Target: ribonuclease VapC, a bacterial protein; the sequence shown may be one domain of it. MTAFVLDVSVTMAWCFEDESTDATWRLLDQLATDTALVPTIWAPEVANVLLVAERRRRLDRAQSRAFTARLLSLPIVVEGATRGHVLRTVLTLGRETGLAAYDAIYLDLAIRHDLPLATLDRSMRAAARKSRTRVLPS
Starting binder, a nanobody (VHH): QVQLQESGGGLVQAGGSLRLSCAASGSISSIYYMGWYRQAPGKEREFVAAIISGSRINYADSVKGRFTISRDNAKNTVYLQMNSLKPEDTAVYYCAVTLRGELARDYWGQGTQVTVSS

This is the structural model for those sequences.
């Protein structure tokens, strides 16, 4: 069963102790039995956060390898969108919500699947609630 | 700091059984993953079995039906019951733990030797 659409902010809260809460760990626990859904941009975004963190010595390369290995073992399913869908529907959603396109693609995915959006980003949370999309953590 | 203490290794004849234990102690906030890996001489460390979030159990194909992993939550201890042992099971067995607050870090035991003679 698919539990939620997973944003990078929640993903990275699992990596960095100072960004984590009991609430973000409960989302990780759901993946013991359920799946998360992500757009194709999720992996490059995670990779970019890790590269920036390495340059700033927030973690080393061995820690990045451990974290990425863990993510690859989790039931995270990638769903792509056609370029037509992105350039029309997602673009329109971005205009309506004020979200950048790559944030709007997560909300679009949640709306299309009638799934909660798991994000810590305030703008994405606000946009999701206005779109009648559940937000996690609550 | 998490400390892991493995026990239960030893020498056993093919077809025999051993039970490994791994007790986690120290500053344990919340365990996400407890599992077993093994490394034979000249080979890479390989996955054996794990309990994820205290409920999901995974086994390597090579041990399915012969090994059983279990956990005592009150003691933060994971067990590996190894039955129908084969010489190819000979390895150092390592306990691994991952905490919910530190997915980028795995804690490892020092290992316990399992030797299966023919």
């Amino acid at each position: 069963m698919t539990a939620f659409v997973l944003d990078v902010s929640v993903t990275m809260a699992w990596c960095f102790e100072d960004e984590s809460t009991d609430a973000t760990w409960r989302l990780l626990d759901q993946l013991a039995t359920d799946t998360a859904l992500v757009p194709t941009i999720w992996a490059p975004e995670v990779a970019n956060v890790l590269l920036v963190a390495e340059r700033r010595r927030r973690l080393d390369r061995a820690q990045s390898r451990a974290f990425t290995a863990r993510l690859l073992s989790l039931p995270i399913v990638v769903e792509g969108a056609t370029r037509g869908h992105v350039l029309r529907t997602v673009l329109t959603l971005g205009r309506e919500t004020g979200l950048a396109a790559y944030d709007a693609i997560y909300l679009d995915l949640a709306i299309r699947h009638d799934l909660p959006l798991a994000t810590l980003d305030r703008s994405m949370r606000a946009a999701a609630r206005k779109s009648r999309t559940r937000v996690l953590p609550s | 700091q998490v400390q892991l203490q493995e026990s239960g290794g030893g020498l056993v004849q093919a077809g025999g059984s051993l039970r490994l234990s791994c007790a986690a102690s120290g500053s344990i906030s919340s365990i996400y993953y407890m599992g077993w890996y093994r490394q034979a001489p000249g080979k890479e460390r390989e996955f054996v079995a794990a309990i994820i979030s205290g409920s999901r159990i995974n086994y390597a194909d090579s041990v399915k039906g012969r090994f059983t992993i279990s956990r005592d939550n009150a003691k933060n201890t994971v067990y590996l019951q190894m039955n129908s042992l084969k010489p190819e099971d000979t390895a150092v067995y390592y306990c691994a733990v991952t905490l919910r607050g530190e997915l980028a870090r795995d804690y490892w035991g020092q290992g316990t030797q399992v030797t299966v003679s023919s």

Nothing here was tested at the bench: the structures are computed, and every effect on binding is a model's prediction. Residues are numbered sequentially along each chain shown.

## Round 1: Leu103 to Ala

The starting binder was the first working design. Leu103 sits in CDR3, the longest and most variable of the three loops a nanobody uses for recognition. The replacement cut its branched, greasy side chain back to a single methyl group. What Leu103 touched could not be said, because the model gave no trustworthy placement of this binder on the target.

With Leu103 to Ala, binding was predicted to weaken, and the working design stayed as it was. The Ala103 variant had no reliable placement either, so no contact explains the result. The loss of nonpolar surface is a possible reason, but only a tentative one.

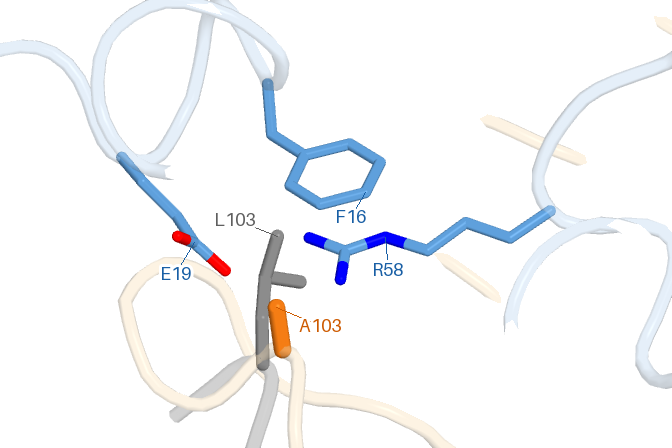
Close-up of Leu103 to Ala, the old side chain in gray and the new one in orange, with the old binder laid onto the new pose and target residues Phe16, Glu19 and Arg58 in blue. Each close-up shows one of several predicted models, with close polar atoms joined by dashes; the description keeps to bonds found in a majority of the models.

## Round 2: Tyr33 to Asp

Tyr33 lies in CDR1. The replacement exchanged a large aromatic ring carrying a hydroxyl for a short, negatively charged side chain. The contacts of Tyr33 were still unknown, for want of a dependable pose.

Tyr33 to Asp made predicted binding no different, and Tyr33 was kept. Asp33 had no dependable pose either. Such a large change in chemistry might be expected to matter, but without a believable interface the result cannot be traced to any contact.

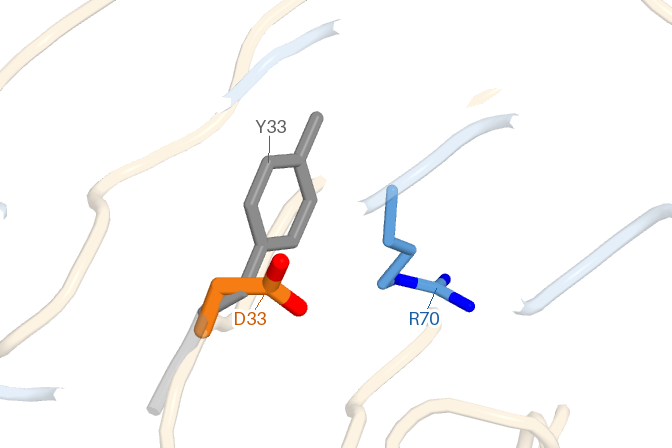
Close-up of Tyr33 to Asp, with target residue Arg70 drawn.

## Round 3: Leu103 to Ile

This round returned to Leu103 in CDR3. Isoleucine has the same number of carbons as leucine and is just as nonpolar, but it branches closer to the backbone. The replacement therefore tested shape more than greasiness. The contacts of Leu103 remained unresolved.

With Leu103 to Ile, binding came out weaker than for the working design, again by prediction, and Leu103 stayed. No reliable pose emerged for Ile103. Since polarity barely changed, side-chain shape may matter at this position, though no contacts were available to confirm it.

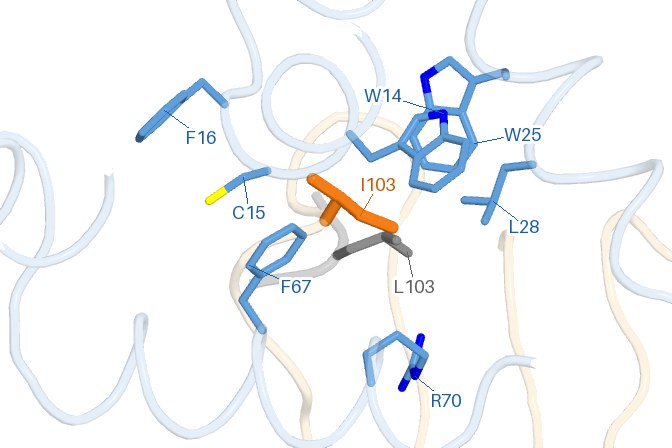
Close-up of Leu103 to Ile, with target residues Trp14, Cys15, Phe16, Trp25, Leu28, Phe67 and Arg70 drawn.

## Round 4: Tyr32 to Phe

Tyr32 is the neighbor of Tyr33 in CDR1. Replacing it with phenylalanine removed one hydroxyl group and kept the aromatic ring. As before, the contacts of the old residue could not be assigned.

The Tyr32 to Phe variant's predicted grip on the target was far tighter than before, and it became the new working design. Phe32 now had a defined place, resting against the target's Leu28 and Leu74. A likely reason is that a purely nonpolar ring suits these two leucines better than one bearing a hydroxyl, which prefers a polar partner or water.

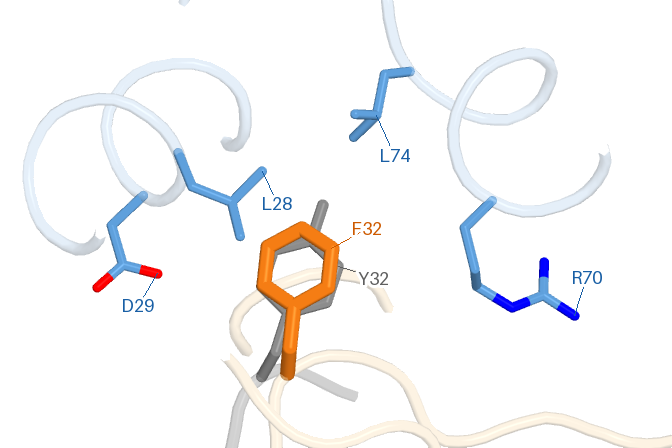
Close-up of Tyr32 to Phe, with target residues Leu28, Asp29, Arg70 and Leu74 drawn.

## Round 5: Tyr33 to Arg

With a modelled interface in hand, Tyr33 could be seen lying against the target's Arg70. The replacement put a long, positively charged side chain in its place.

The predicted affinity of the binder for the target following Tyr33 to Arg, with the working design as reference, decreased by a large margin. The change was dropped. Arg33 still lay against Arg70, but now as one positive charge beside another. The backbone of Leu103 gained a hydrogen bond to Arg70, while three contacts vanished: Tyr37's hydrogen bond to Arg70, Ile52's packing against Ser73, and Arg56's hydrogen bond to the backbone of Asp34. Repulsion between the two arginines probably contributed.

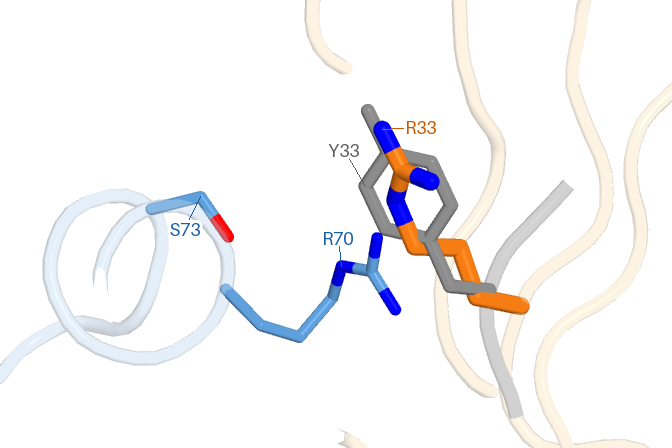
Close-up of Tyr33 to Arg, with target residues Arg70 and Ser73 drawn.

## Round 6: Tyr33 to Ile with Ser53 to Met

Two replacements were made together. Tyr33, against the target's Arg70, became isoleucine, which is nonpolar but not aromatic. Ser53, in CDR2, became methionine; the serine had been hydrogen bonded to the target's Asp29.

With Tyr33 to Ile and Ser53 to Met, binding was predicted to weaken greatly, and neither change was carried forward. Ile33 still touched Arg70. Met53 made only slight contact with Ala32, and the hydrogen bond to Asp29 was gone. Nearby, Ile52 shifted its packing from Ser73 to Ala32. Losing the aromatic ring and losing the polar contact may both have cost something, but this pair cannot show how the blame divides.

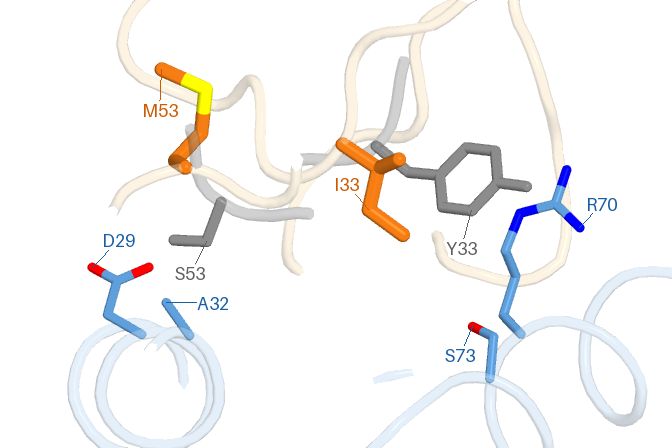
Close-up of Tyr33 to Ile and Ser53 to Met, with target residues Asp29, Ala32, Arg70 and Ser73 drawn.

## Round 7: Ser53 to Leu

Ser53 was taken up again, this time alone. In the working design it still held its hydrogen bond to Asp29. Leucine cannot make that bond with its side chain, but it offers a compact nonpolar surface.

Ser53 to Leu made predicted binding stronger, and the variant became the working design. Leu53 settled against the target's Leu28, Leu31 and Ala32. Phe32 also came to rest on Arg70, and Ser55 formed a hydrogen bond to the backbone of Ala32, while Asn58 lost one to the backbone of Ser73. The likely reason is that a nonpolar side chain suits this nonpolar patch, enough to outweigh the lost bond to Asp29.

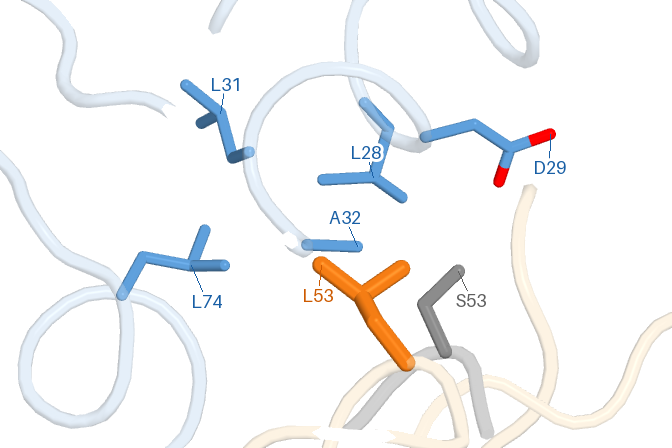
Close-up of Ser53 to Leu, with target residues Leu28, Asp29, Leu31, Ala32 and Leu74 drawn.

## Round 8: Phe32 to His with Thr98 to Gln

Phe32 in CDR1 was packed among Leu28, Arg70 and Leu74. Thr98, at the start of CDR3, touched Arg70 and was hydrogen bonded to it. The paired replacements put a smaller, polar ring at 32 and a longer, uncharged polar chain at 98.

With Phe32 to His and Thr98 to Gln, binding came out far weaker than for the working design, in the model's estimate, and both were set aside. Gln98 kept the packing and the hydrogen bond to Arg70, but His32 was left with a faint contact to Leu28. Ser30 lost its contact with Trp25, Arg100 its packing on Asp29, and Gly101 a backbone-to-backbone hydrogen bond with Glu17; Leu103 gained contact with Trp25. The contacts point toward His32, a polar ring in a greasy spot, but the two changes were not tested apart.

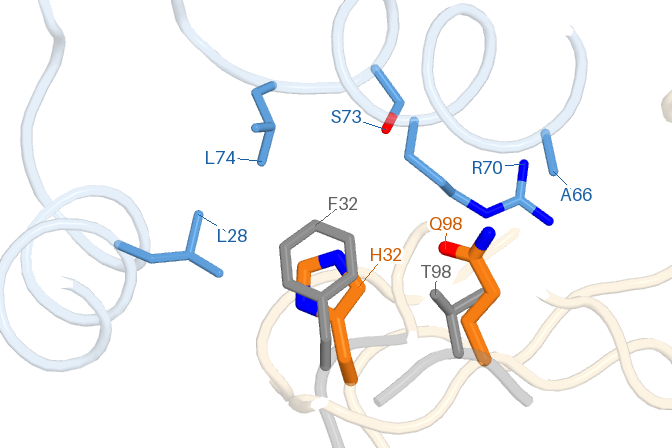
Close-up of Phe32 to His and Thr98 to Gln, with target residues Leu28, Ala66, Arg70, Ser73 and Leu74 drawn.

## Round 9: Ser30 to Asp

Ser30, in CDR1, sat against the target's Trp25. The replacement introduced a negative charge at this small side chain.

The Ser30 to Asp variant's predicted grip on the target was no tighter or looser than before, and Ser30 was retained. Asp30 had no lasting contact with the target, and the backbone hydrogen bond between Gly101 and Glu17 was lost as well. The serine's touch on Trp25 was probably worth little.

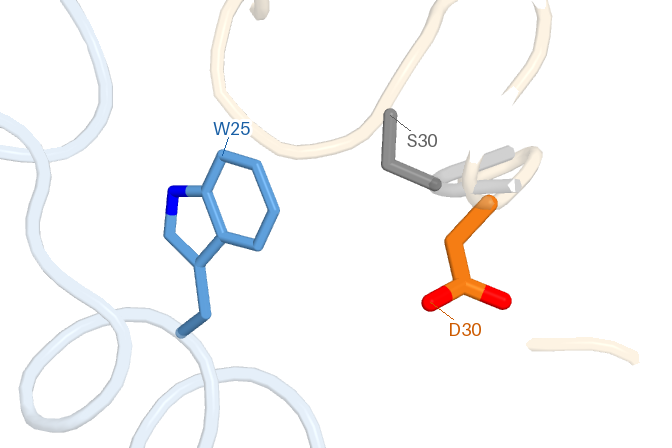
Close-up of Ser30 to Asp, with target residue Trp25 drawn.

## Round 10: Glu102 to Asn with Asp106 to Thr

Both positions are in CDR3. Glu102 lay against the target's Glu17, two negative charges close together. Asp106 formed a salt bridge with Arg70. The replacements removed both negative charges from the binder, leaving polar, uncharged side chains.

The predicted affinity of the binder for the target following Glu102 to Asn and Asp106 to Thr, with the working design as reference, increased. This pair was carried forward. Asn102 still packed against Glu17, now without the clash of charge. Thr106 made only light contact with Ala66 and Arg70, so the salt bridge was gone, but Tyr33 gained a hydrogen bond to Arg70. Gly101 lost its backbone bond with Glu17. Relief of repulsion at Glu17 is a plausible reason, although the pair does not reveal what each change did alone.

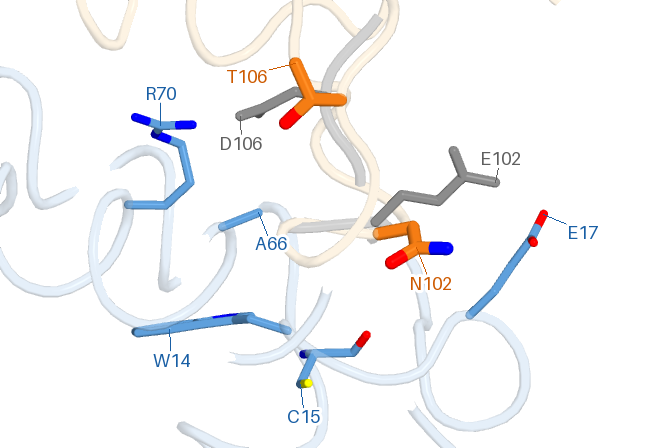
Close-up of Glu102 to Asn and Asp106 to Thr, with target residues Trp14, Cys15, Glu17, Ala66 and Arg70 drawn.

## Round 11: Leu53 to Arg

Leu53 now packed on Leu31 and Ala32. Arginine is longer and positively charged, and the target's Asp29 is nearby.

With Leu53 to Arg, binding was predicted to weaken, so Leu53 stayed. Arg53 did form a salt bridge with Asp29 and lay along Asp29 and Ala32, but the contact with Leu31 was lost. Ile52 gained contact with Ala32, and Phe32 no longer packed on Arg70. The new salt bridge apparently did not repay the lost nonpolar packing.

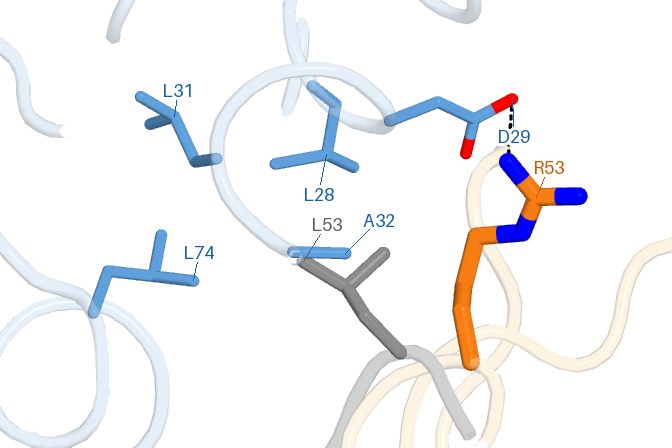
Close-up of Leu53 to Arg, with target residues Leu28, Asp29, Leu31, Ala32 and Leu74 drawn.

## Round 12: Gly101 to Arg

Gly101, in CDR3, has no side chain beyond a hydrogen and only grazed Phe16, Glu17, Ser20 and Trp25. Arginine brought length and a positive charge close to the target's Glu17.

Gly101 to Arg made predicted binding no different, and the glycine was kept. Arg101 packed on Glu17 and Trp25 and formed a salt bridge with Glu17. Why these additions brought no gain is not clear from the contacts; a cost in holding a long, flexible side chain still may have canceled them.

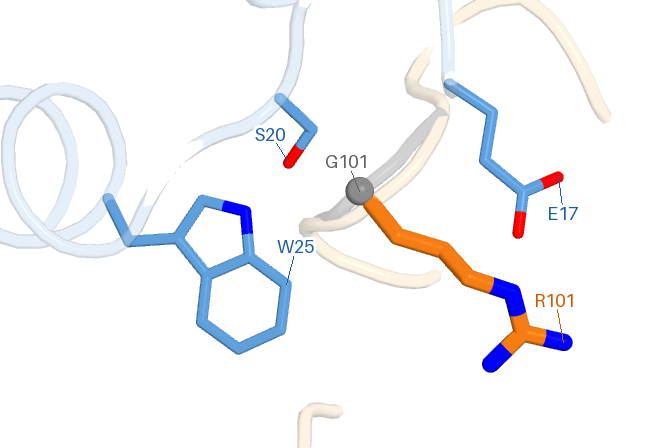
Close-up of Gly101 to Arg, with target residues Glu17, Ser20 and Trp25 drawn.

## Round 13: Arg100 to Ser with Gly101 to Arg

The same glycine replacement returned, joined by one at its neighbor. Arg100 packed on Trp25 and Asp29 and held a salt bridge with Asp29. Serine is short and uncharged.

With Arg100 to Ser and Gly101 to Arg, binding came out far weaker than for the working design, as predicted, and the pair was rejected. Ser100 only brushed Trp25, Leu28 and Asp29. Arg101 packed on Trp25 but this time made no salt bridge with Glu17. Tyr33 lost its hydrogen bond to Arg70 and Ile52 its contact with Ser73, while Thr106 gained a hydrogen bond to Arg70. Because Gly101 to Arg alone had been neutral, the loss most likely stems from giving up Arg100 and its charge pairing.

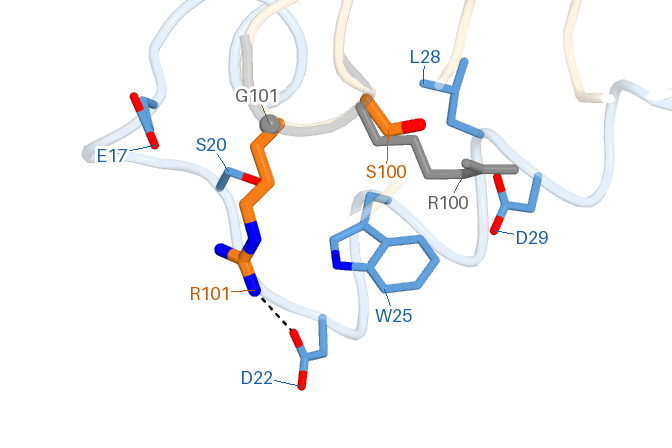
Close-up of Arg100 to Ser and Gly101 to Arg, with target residues Glu17, Ser20, Asp22, Trp25, Leu28 and Asp29 drawn.

## Round 14: Leu53 to Tyr with Thr98 to Tyr

Leu53 packed on Leu31 and Ala32, and Thr98 on Arg70. Both were replaced by tyrosine, a bulky aromatic residue with a hydroxyl.

The predicted grip of the Leu53 to Tyr and Thr98 to Tyr variant on the target was far looser than before, and the working design was unchanged. Tyr53 had only marginal contact with Asp29 and Ala32. Tyr98 packed on Arg70 and hydrogen bonded to it, as did Thr106 and the backbone of Leu103. In exchange, Tyr33 and Tyr37 lost their hydrogen bonds to Arg70, and Phe32 its packing there. The added bulk may have disturbed a well-fitted region, but the share of each tyrosine is unknown.

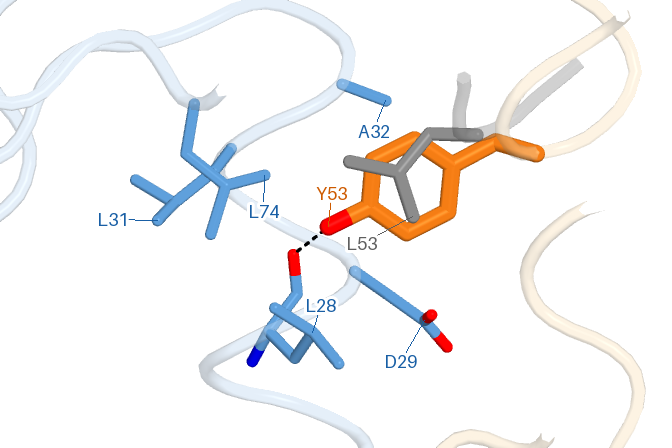
Close-up of Leu53 to Tyr, with target residues Leu28, Asp29, Leu31, Ala32 and Leu74 drawn.

## Round 15: Ala104 to Ser

Ala104, in CDR3, packed on the target's Gln63. Serine is nearly the same size but adds a hydroxyl.

The predicted affinity of the binder for the target following Ala104 to Ser, with the working design as reference, was maintained, and Ala104 remained. Ser104 kept the contact with Gln63 and added a hydrogen bond to the backbone of Cys15. That bond may have done little more than replace one with water.

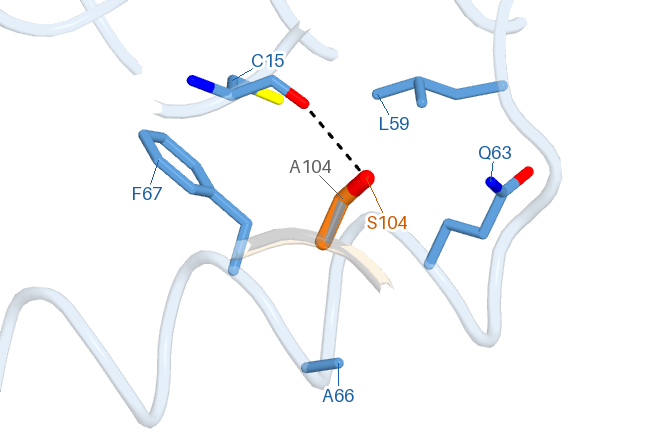
Close-up of Ala104 to Ser, with target residues Cys15, Leu59, Gln63, Ala66 and Phe67 drawn.

## Round 16: Ala104 to Arg

Here the same alanine, still resting on Gln63, was exchanged for a much longer, charged side chain.

With Ala104 to Arg, binding was predicted to hold steady, and the alanine was kept. Arg104 hydrogen bonded to the backbone of Cys15 and packed on Cys15, Leu59 and Gln63. Leu103 gained contact with Trp25 and Thr106 a hydrogen bond to Arg70, while Ser30 lost Trp25. The extra contacts may have been offset by the cost of ordering a long side chain.

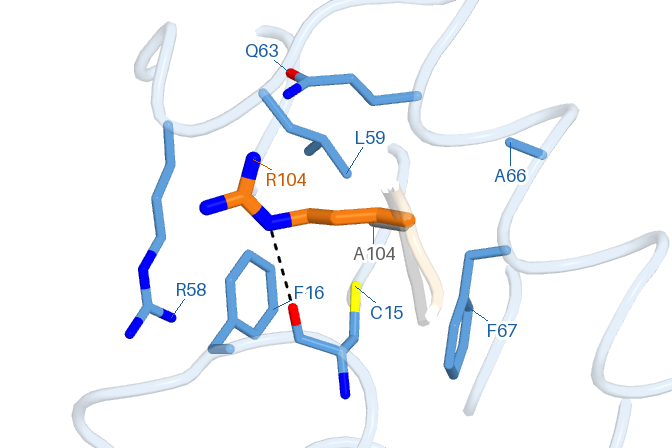
Close-up of Ala104 to Arg, with target residues Cys15, Phe16, Arg58, Leu59, Gln63, Ala66 and Phe67 drawn.

## The best design

The best design overall was the one from round 10, carrying Tyr32 to Phe, Ser53 to Leu, Glu102 to Asn and Asp106 to Thr. It was predicted to bind far better than the starting binder.

Best design: QVQLQESGGGLVQAGGSLRLSCAASGSISSIFYMGWYRQAPGKEREFVAAIILGSRINYADSVKGRFTISRDNAKNTVYLQMNSLKPEDTAVYYCAVTLRGNLARTYWGQGTQVTVSS

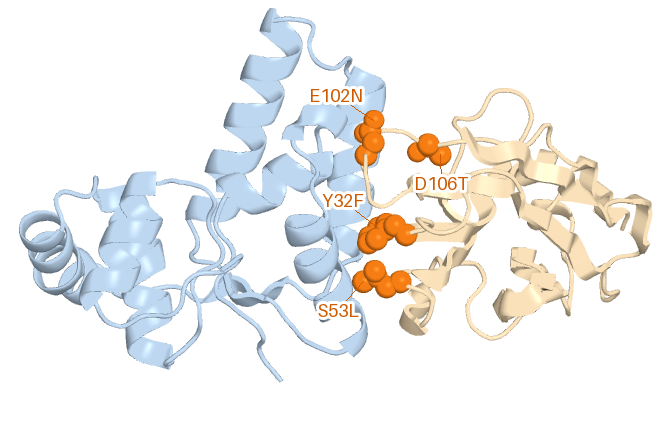
The whole final complex, with the target in pale blue, the binder in pale orange and the side chains that differ from the start as orange spheres.

## What this target wants from a binder

The predictions favor a nonpolar core flanked by well-placed polar contacts. At position 32 they favor phenylalanine, which packs on the target's Leu28, Arg70 and Leu74; tyrosine ranked well below it, and histidine did badly in a paired change. At 53 they favor leucine against Leu31 and Ala32. Serine and arginine were each weaker there, despite their bonds to Asp29, and methionine and tyrosine failed only in company with other changes.

Leu103 is best left alone: in the final model it packs on Trp14, Leu28, Phe67 and Arg70, and both alanine and isoleucine were predicted to be worse, though those tests came before there was a reliable pose. Arg100 should keep its positive charge for Asp29.

Around the target's Arg70, the predictions favor Tyr33 and warn against a positive charge at that position; the neutral result for aspartate came without a dependable pose and settles little. Near Glu17, an uncharged residue at 102 seems preferable to a negative one, though that rests on a paired change. Positions 30, 101 and 104 tolerated the single replacements tried, a reminder that an added hydrogen bond or salt bridge need not improve predicted binding.